Scientist: How does a nanobody grip a helical surface where exposed hydrophobic side chains lie among charged and polar ones? The target is a chemoreceptor zinc-binding domain-containing protein from Pseudomonadota.

Target: MVHTHTAHDPVLDHSRRMTKEEALRQVRLAKSSHIRWRAYVQAMVAGLKIEEKRAPIHHKECDFGHWFYNDGFRAFGHWQIYQDVEYSHELLHAVYQLVFNACGNGEQARAAALAEQLVGISHSLLEAIALLEEEMQASSQELF

Starting nanobody: EVQLVESGGGLVQAGGSLRLSCVASGITDDGSLIAWYRQPPGNERDWVATILDDGSAEADSVKGRFTVSRDNAKNTLYLQMNSLEPEDTATYYCWDANRRIWGQGTLVTVSS

Modelled complex:
Amino acid sequence: MVHTHTAHDPVLDHSRRMTKEEALRQVRLAKSSHIRWRAYVQAMVAGLKIEEKRAPIHHKECDFGHWFYNDGFRAFGHWQIYQDVEYSHELLHAVYQLVFNACGNGEQARAAALAEQLVGISHSLLEAIALLEEEMQASSQELF
Amino acid sequence: EVQLVESGGGLVQAGGSLRLSCVASGITDDGSLIAWYRQPPGNERDWVATILDDGSAEADSVKGRFTVSRDNAKNTLYLQMNSLEPEDTATYYCWDANRRIWGQGTLVTVSS
Repeated sequence: MVHTHTAHDPVLDHSRRMTKEEALRQVRLAKSSHIRWRAYVQAMVAGLKIEEKRAPIHHKECDFGHWFYNDGFRAFGHWQIYQDVEYSHELLHAVYQLVFNACGNGEQARAAALAEQLVGISHSLLEAIALLEEEMQASSQELF
Repeated sequence: EVQLVESGGGLVQAGGSLRLSCVASGITDDGSLIAWYRQPPGNERDWVATILDDGSAEADSVKGRFTVSRDNAKNTLYLQMNSLEPEDTATYYCWDANRRIWGQGTLVTVSS
């Protein structure tokens, strides 16, 4: 009996609804979206007026969040690294709320100090996104 | 090596109070954000509160009832929970956001 023949059948399921190529594209877009969001936050701290829609406060409303908390979560929410990205992203936006409020209140020094605390979370988030991409790339599944 | 150990959970009546502790070991830098999360039974883990250099942030659902504080001499983060509601029933975790390291969690059960 050939062991590999009985172990290689994929489980195809309508609830997955995305290809590996699409998942990787979304994760790469997530990195770009976060970098863009961070640039707007830095501009805001520097005193520029930035509309909230360019750097949304709620973590589910940014471009990254729309996919991540819906289709992405359905496909990958049980992966530990996916959960790490989720928790980092939620915390990042919670601290960003304080930066946004400090800027709105004219508390420049506090906004800058809070933004410095965001840097570590942002770096950790980008690292987790990179690890998520690696795990997706290494997966033998072509449909998620 | 960073390790986080939560304690102080237990059974409490609605309207009661508990204080949770998170003891951090191996943390020697000044930059890590440590935050409290909670996971209600059968639900996802949600952010609760975090300590900052000059204050704290709390989720809307606990604002005014929960307070975070830190004792740097003991490397301990506290979560003071007042006016507890049955909806606060969860396992409470602390999390080092920069290293992405969890504690083991401590269970809080709020009975009506």

Colleague: It has to cover the hydrophobic patch without stranding buried polar groups. Every structure and binding outcome here is computed, not measured. Numbering runs sequentially along each chain, without an antibody scheme. All changes are in the binder, and each mutant is compared with the incumbent, the best design so far.

Scientist: What about A to F at position 35, W to V at 95 and R to N at 100?

Colleague: That is predicted to be strongly deleterious. Originally, A35 touches target L91, W95 covers target Y87, S88 and L91, and R100 forms a salt bridge with target E127. The mutant has no reliable pose, so crowding and lost contacts are only possible explanations.

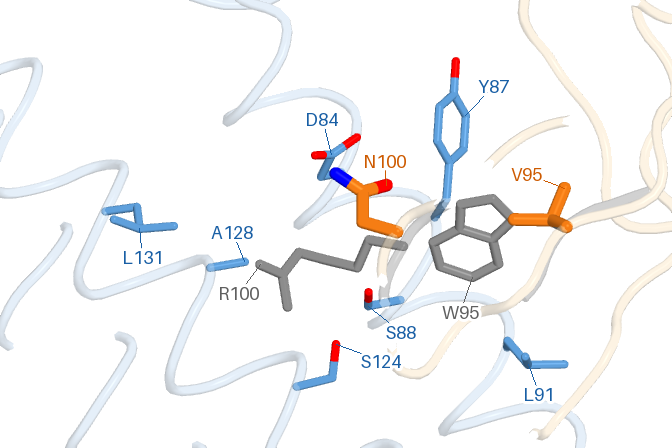
R to N at 100 and W to V at 95, overlaid on the earlier pose near target Y87, L91 and S124, with old side chains gray, new orange and target blue. Each close-up shows one of several predicted models, with close polar atoms joined by dashes; the text goes by what most predictions agree on, which may be fewer bonds.

Scientist: And D to E at 53 with N to Y at 98?

Colleague: The pair is predicted to be beneficial and becomes the incumbent. N98 lay against target G120; Y98 also reaches I121, plausibly because a ring fits over glycine's exposed backbone. E53 retains only its backbone hydrogen bond to target Q117, and binder D54 loses its salt bridge to R110. Neither change can be credited alone.

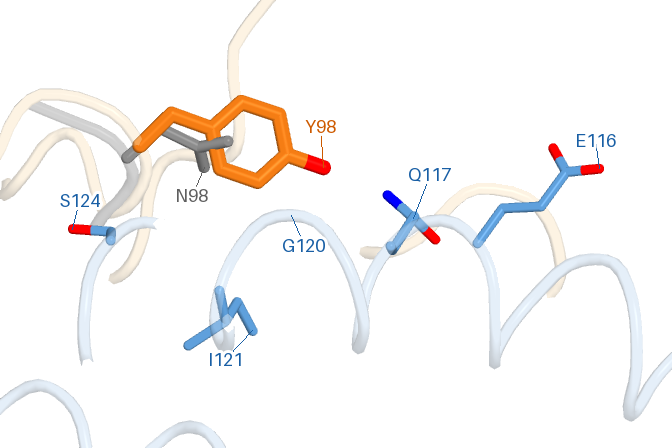
N to Y at 98, near target G120 and I121.

Scientist: Now D to E at 54 and Y to N at 98?

Colleague: This mutant is predicted to be very harmful. E54 shifts its packing from target R110 to A113 and L114, perhaps placing charge in nonpolar surroundings. N98 leaves target G120 and I121, only grazing S124.

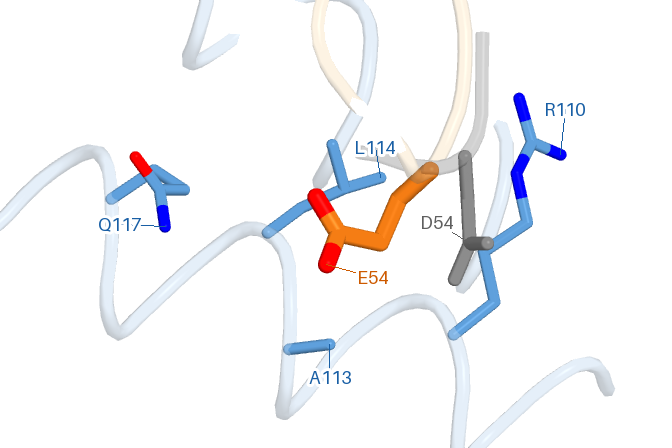
D to E at 54, near target R110, A113 and L114.

Scientist: Suppose Y to N at 98 comes with L to I at 33 and D to G at 54?

Colleague: That is predicted to be neutral, so the incumbent stays. I33 preserves contact with target Q117 and I121, and G54 keeps the backbone bond to R110. Here N98 touches target G120 and bonds through its backbone to S124, so asparagine can be tolerated.

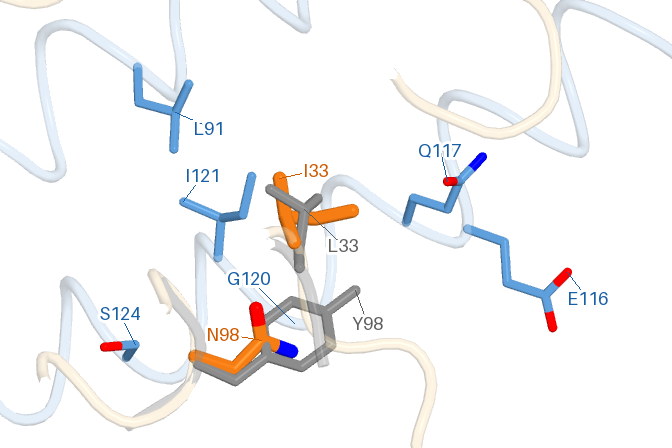
Y to N at 98 and L to I at 33, near target Q117, G120 and I121.

Scientist: How about W to R at 95, Y to R at 98 and R to K at 100?

Colleague: They are predicted to be severely deleterious, leaving no trustworthy pose. Charges replace rings that covered target L91 and I121, which probably costs hydrophobic packing. Lysine also has fewer hydrogen-bond donors than arginine to offer target S124 and E127.

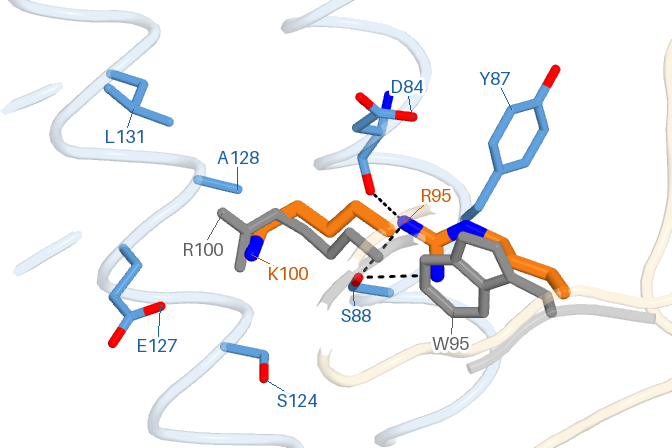
R to K at 100 and W to R at 95, near target Y87, S124 and E127.

Scientist: What of L to V at 33, I to L at 34 and D to L at 54?

Colleague: These are predicted to be helpful, and all carry forward. V33 still meets target Q117 and I121, while position 34 stays out of steady contact. L54 keeps the backbone bond and packing with target R110 and adds A113. Leucine may suit arginine's nonpolar stem, though its contribution isn't isolated.

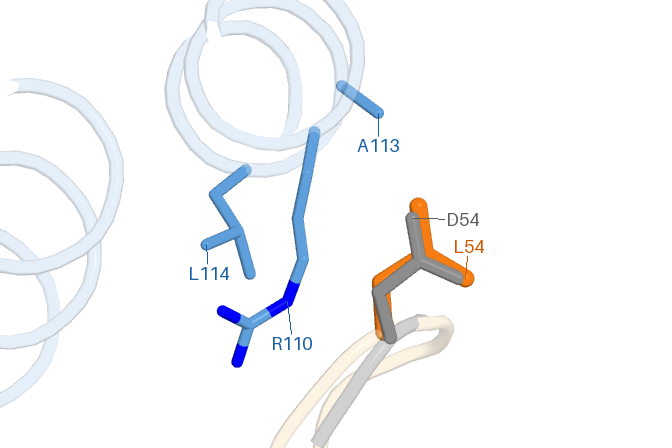
D to L at 54, near target R110 and A113.

Scientist: Then V to P at 33 and Y to H at 98?

Colleague: The combination is predicted to be very harmful. P33 loses target Q117, and H98 only brushes G120, I121 and S124. Backbone bonds from binder E53 and A97 disappear too, suggesting that the loops sit less snugly.

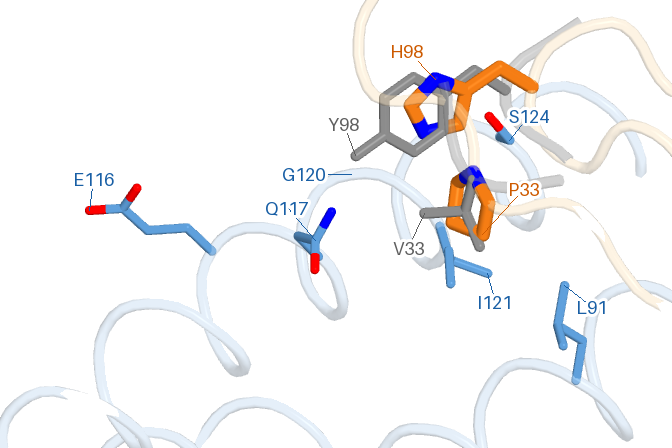
Y to H at 98 and V to P at 33, near target Q117, G120 and I121.

Scientist: And V to T at 33 with R to I at 100?

Colleague: Together they are predicted to be strongly deleterious. T33 keeps target I121 but loses Q117. I100 touches target D84, but its hydrocarbon side chain cannot replace arginine's hydrogen bonds to S124 or salt bridge to E127.

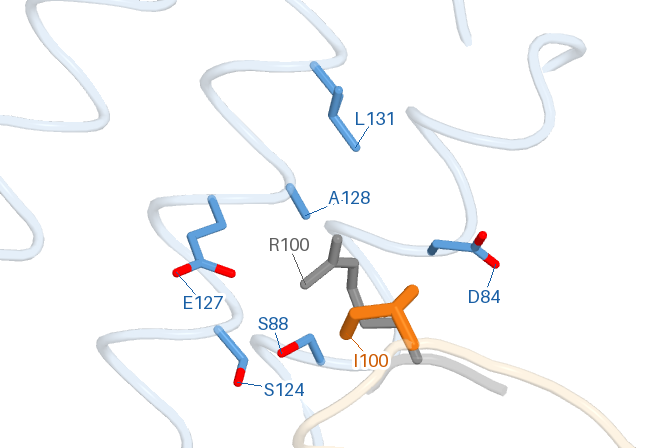
R to I at 100, near target D84, S124 and E127.

Scientist: Consider L to P at 52, E to D at 53 and Y to F at 98.

Colleague: That set is predicted to be harmless, without displacing the incumbent. P52 trades target V95 and Q117 for L98, while D53 adds side-chain bonding to Q117. F98 preserves tyrosine's contacts, now including a backbone bond to target S124, so the hydroxyl appears dispensable.

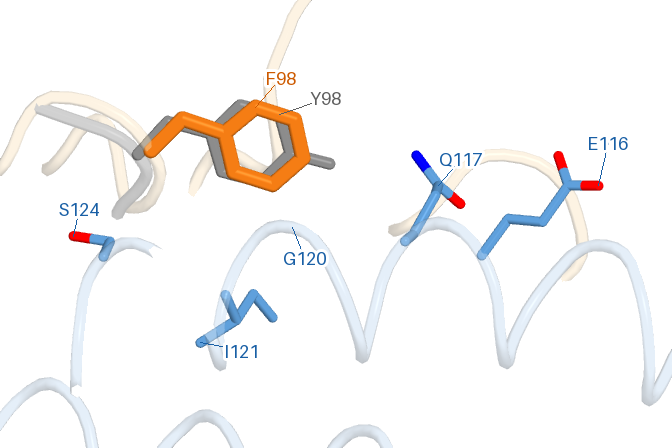
Y to F at 98, near target G120, I121 and S124.

Scientist: What about S to Y at 32, G to P at 55 and Y to M at 98?

Colleague: This is predicted to be highly deleterious, and the pose becomes uncertain. S32 only skimmed target Q117, and G55 skimmed L98, R110 and L114. Added bulk, a constrained backbone or losing the ring over target G120 could each be responsible.

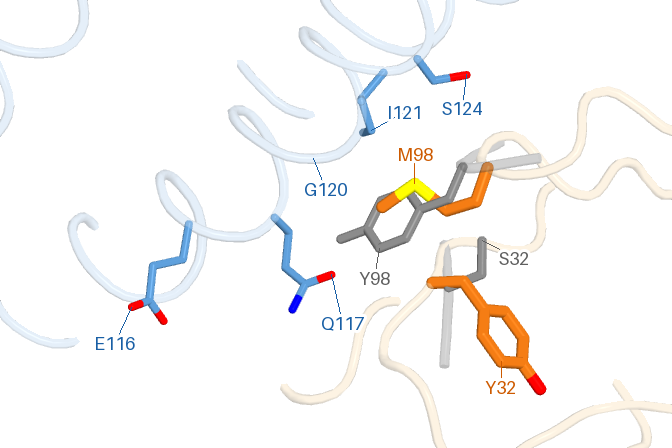
Y to M at 98 and S to Y at 32, near target Q117, G120 and I121.

Scientist: And E to S at 53 with R to T at 100?

Colleague: The pair is predicted to be very harmful. S53 gains a hydrogen bond to target Q117, but T100 gives up S124, E127 and A128 and merely grazes S88. Losing arginine's reach and charge is the likelier cause.

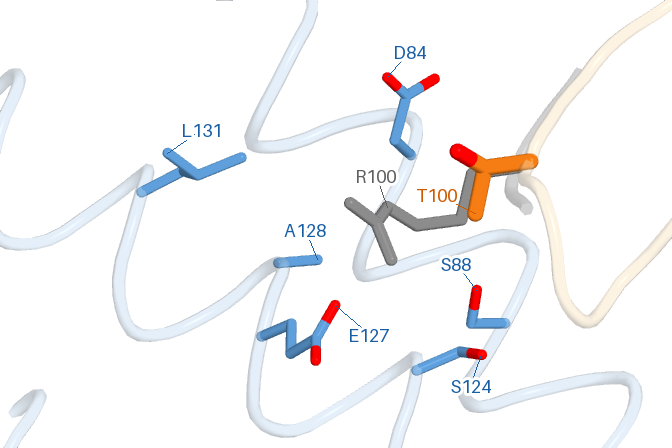
R to T at 100, near target S88, S124 and E127.

Scientist: Take L to H at 54, G to V at 55 and S to R at 56.

Colleague: That mutant is predicted to be deleterious. H54 loses leucine's hold on target R110 and A113. V55 settles against target L98 and R110, apparently without compensating, and R56 stays peripheral. Binder E53 also loses its backbone bond to Q117.

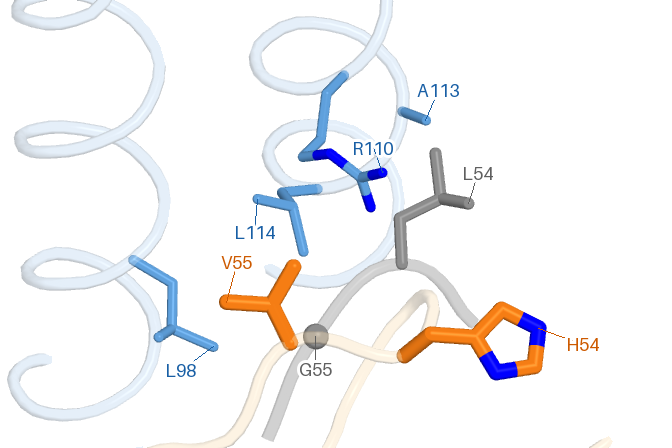
G to V at 55 and L to H at 54, near target L98, R110 and A113.

Scientist: How do L to Y at 54 and A to L at 97 fare?

Colleague: They are predicted to be harmful. Y54 moves its packing from target R110 toward L114. L97 reaches target S88, L91 and I121 but loses alanine's backbone bond to S124, and binder Y98 leaves I121. The extra bulk may displace existing contacts.

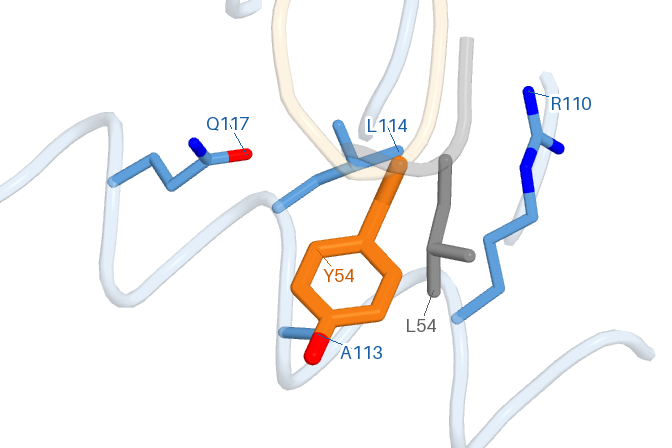
L to Y at 54, near target R110, A113 and L114.

Scientist: And L to I at 54 with Y to L at 98?

Colleague: This is predicted to be strongly deleterious. I54 swaps target A113 for L114, while L98 retains all of tyrosine's partners. The contacts don't explain so large a drop.

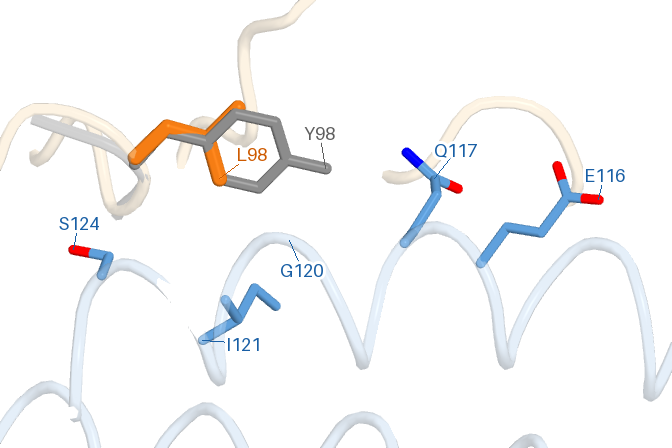
Y to L at 98, near target G120, I121 and S124.

Scientist: What about A to V at 57 and Y to H at 98?

Colleague: Those changes are predicted to be harmful. V57 adds target A94 and Q97 to alanine's contact with L98, but binder W47 loses L91. H98 keeps the bond to target S124 without covering G120 or I121, perhaps being too small and polar.

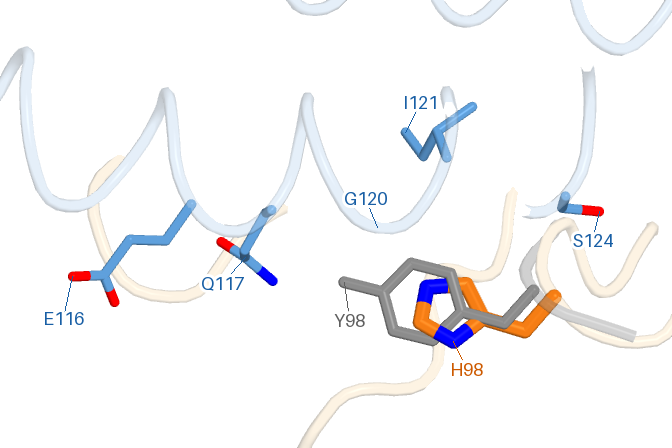
Y to H at 98, near target G120, I121 and S124.

Scientist: Suppose T to R at 50, G to K at 55 and S to G at 56?

Colleague: The result is predicted to be severely deleterious, with no dependable pose. T50 rested on target L91, where arginine would probably bury a charge. K55 might also repel target R110.

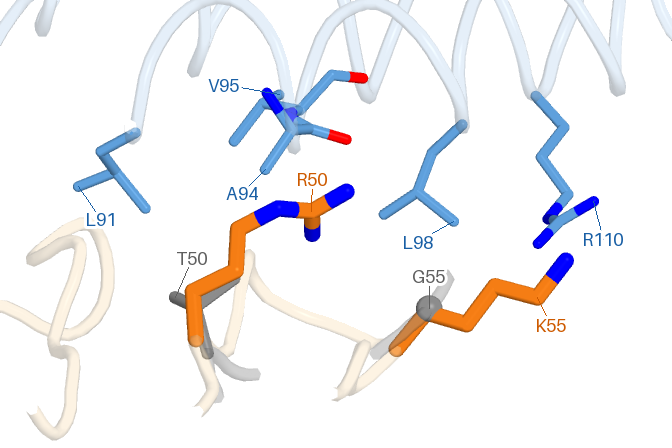
T to R at 50 and G to K at 55, overlaid on the earlier pose near target L91 and R110.

Scientist: And A to L at 35 with L to F at 54?

Colleague: That is predicted to be very harmful, again without a credible pose. A35 fitted against target L91, and L54 against R110 and A113. Both mutants enlarging position 35 lose their pose, hinting at limited room, though each carries other changes.

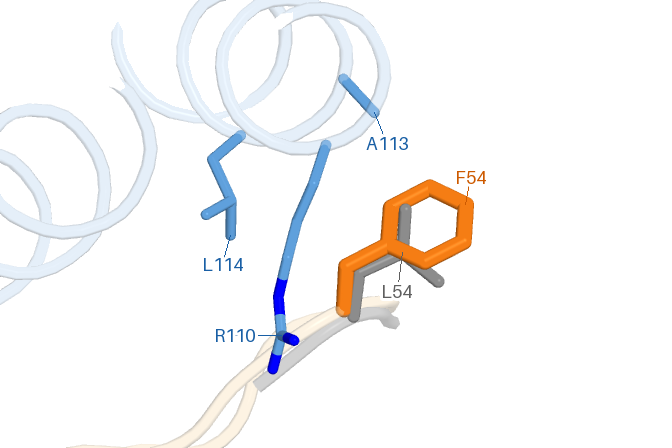
L to F at 54, near target R110, A113 and L114.

Scientist: Which design is best overall?

Colleague: The one carrying V33, L34, E53, L54 and Y98. It is predicted to be far better than the start, with a confidently modelled interface.

Final nanobody: EVQLVESGGGLVQAGGSLRLSCVASGITDDGSVLAWYRQPPGNERDWVATILELGSAEADSVKGRFTVSRDNAKNTLYLQMNSLEPEDTATYYCWDAYRRIWGQGTLVTVSS

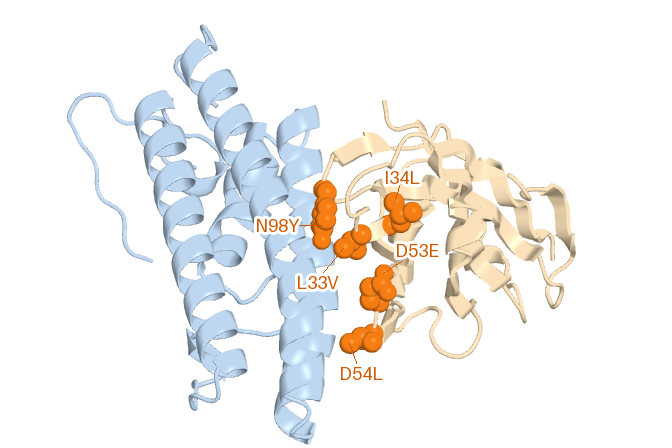
The final complex, with target pale blue, binder pale orange and side chains that differ from the start as orange spheres.

Scientist: So what does this target want?

Colleague: The predictions favor covering target Y87 and L91 with binder aromatics Y37, W47, W95 and W102, alongside small A35 and T50. They favor valine at 33 against target Q117 and I121, leucine at 54 against R110 and A113, and tyrosine or phenylalanine at 98 over G120 and I121. Binder R100 supplies the long, positive side chain for target S124 and E127, while backbone bonds from 53, 54, 97 and 98 secure the loops.

With the caveat that changes always come in groups, the predictions argue against replacing R100, enlarging 35 or 97, putting histidine at 98, or placing charge against the hydrophobic center.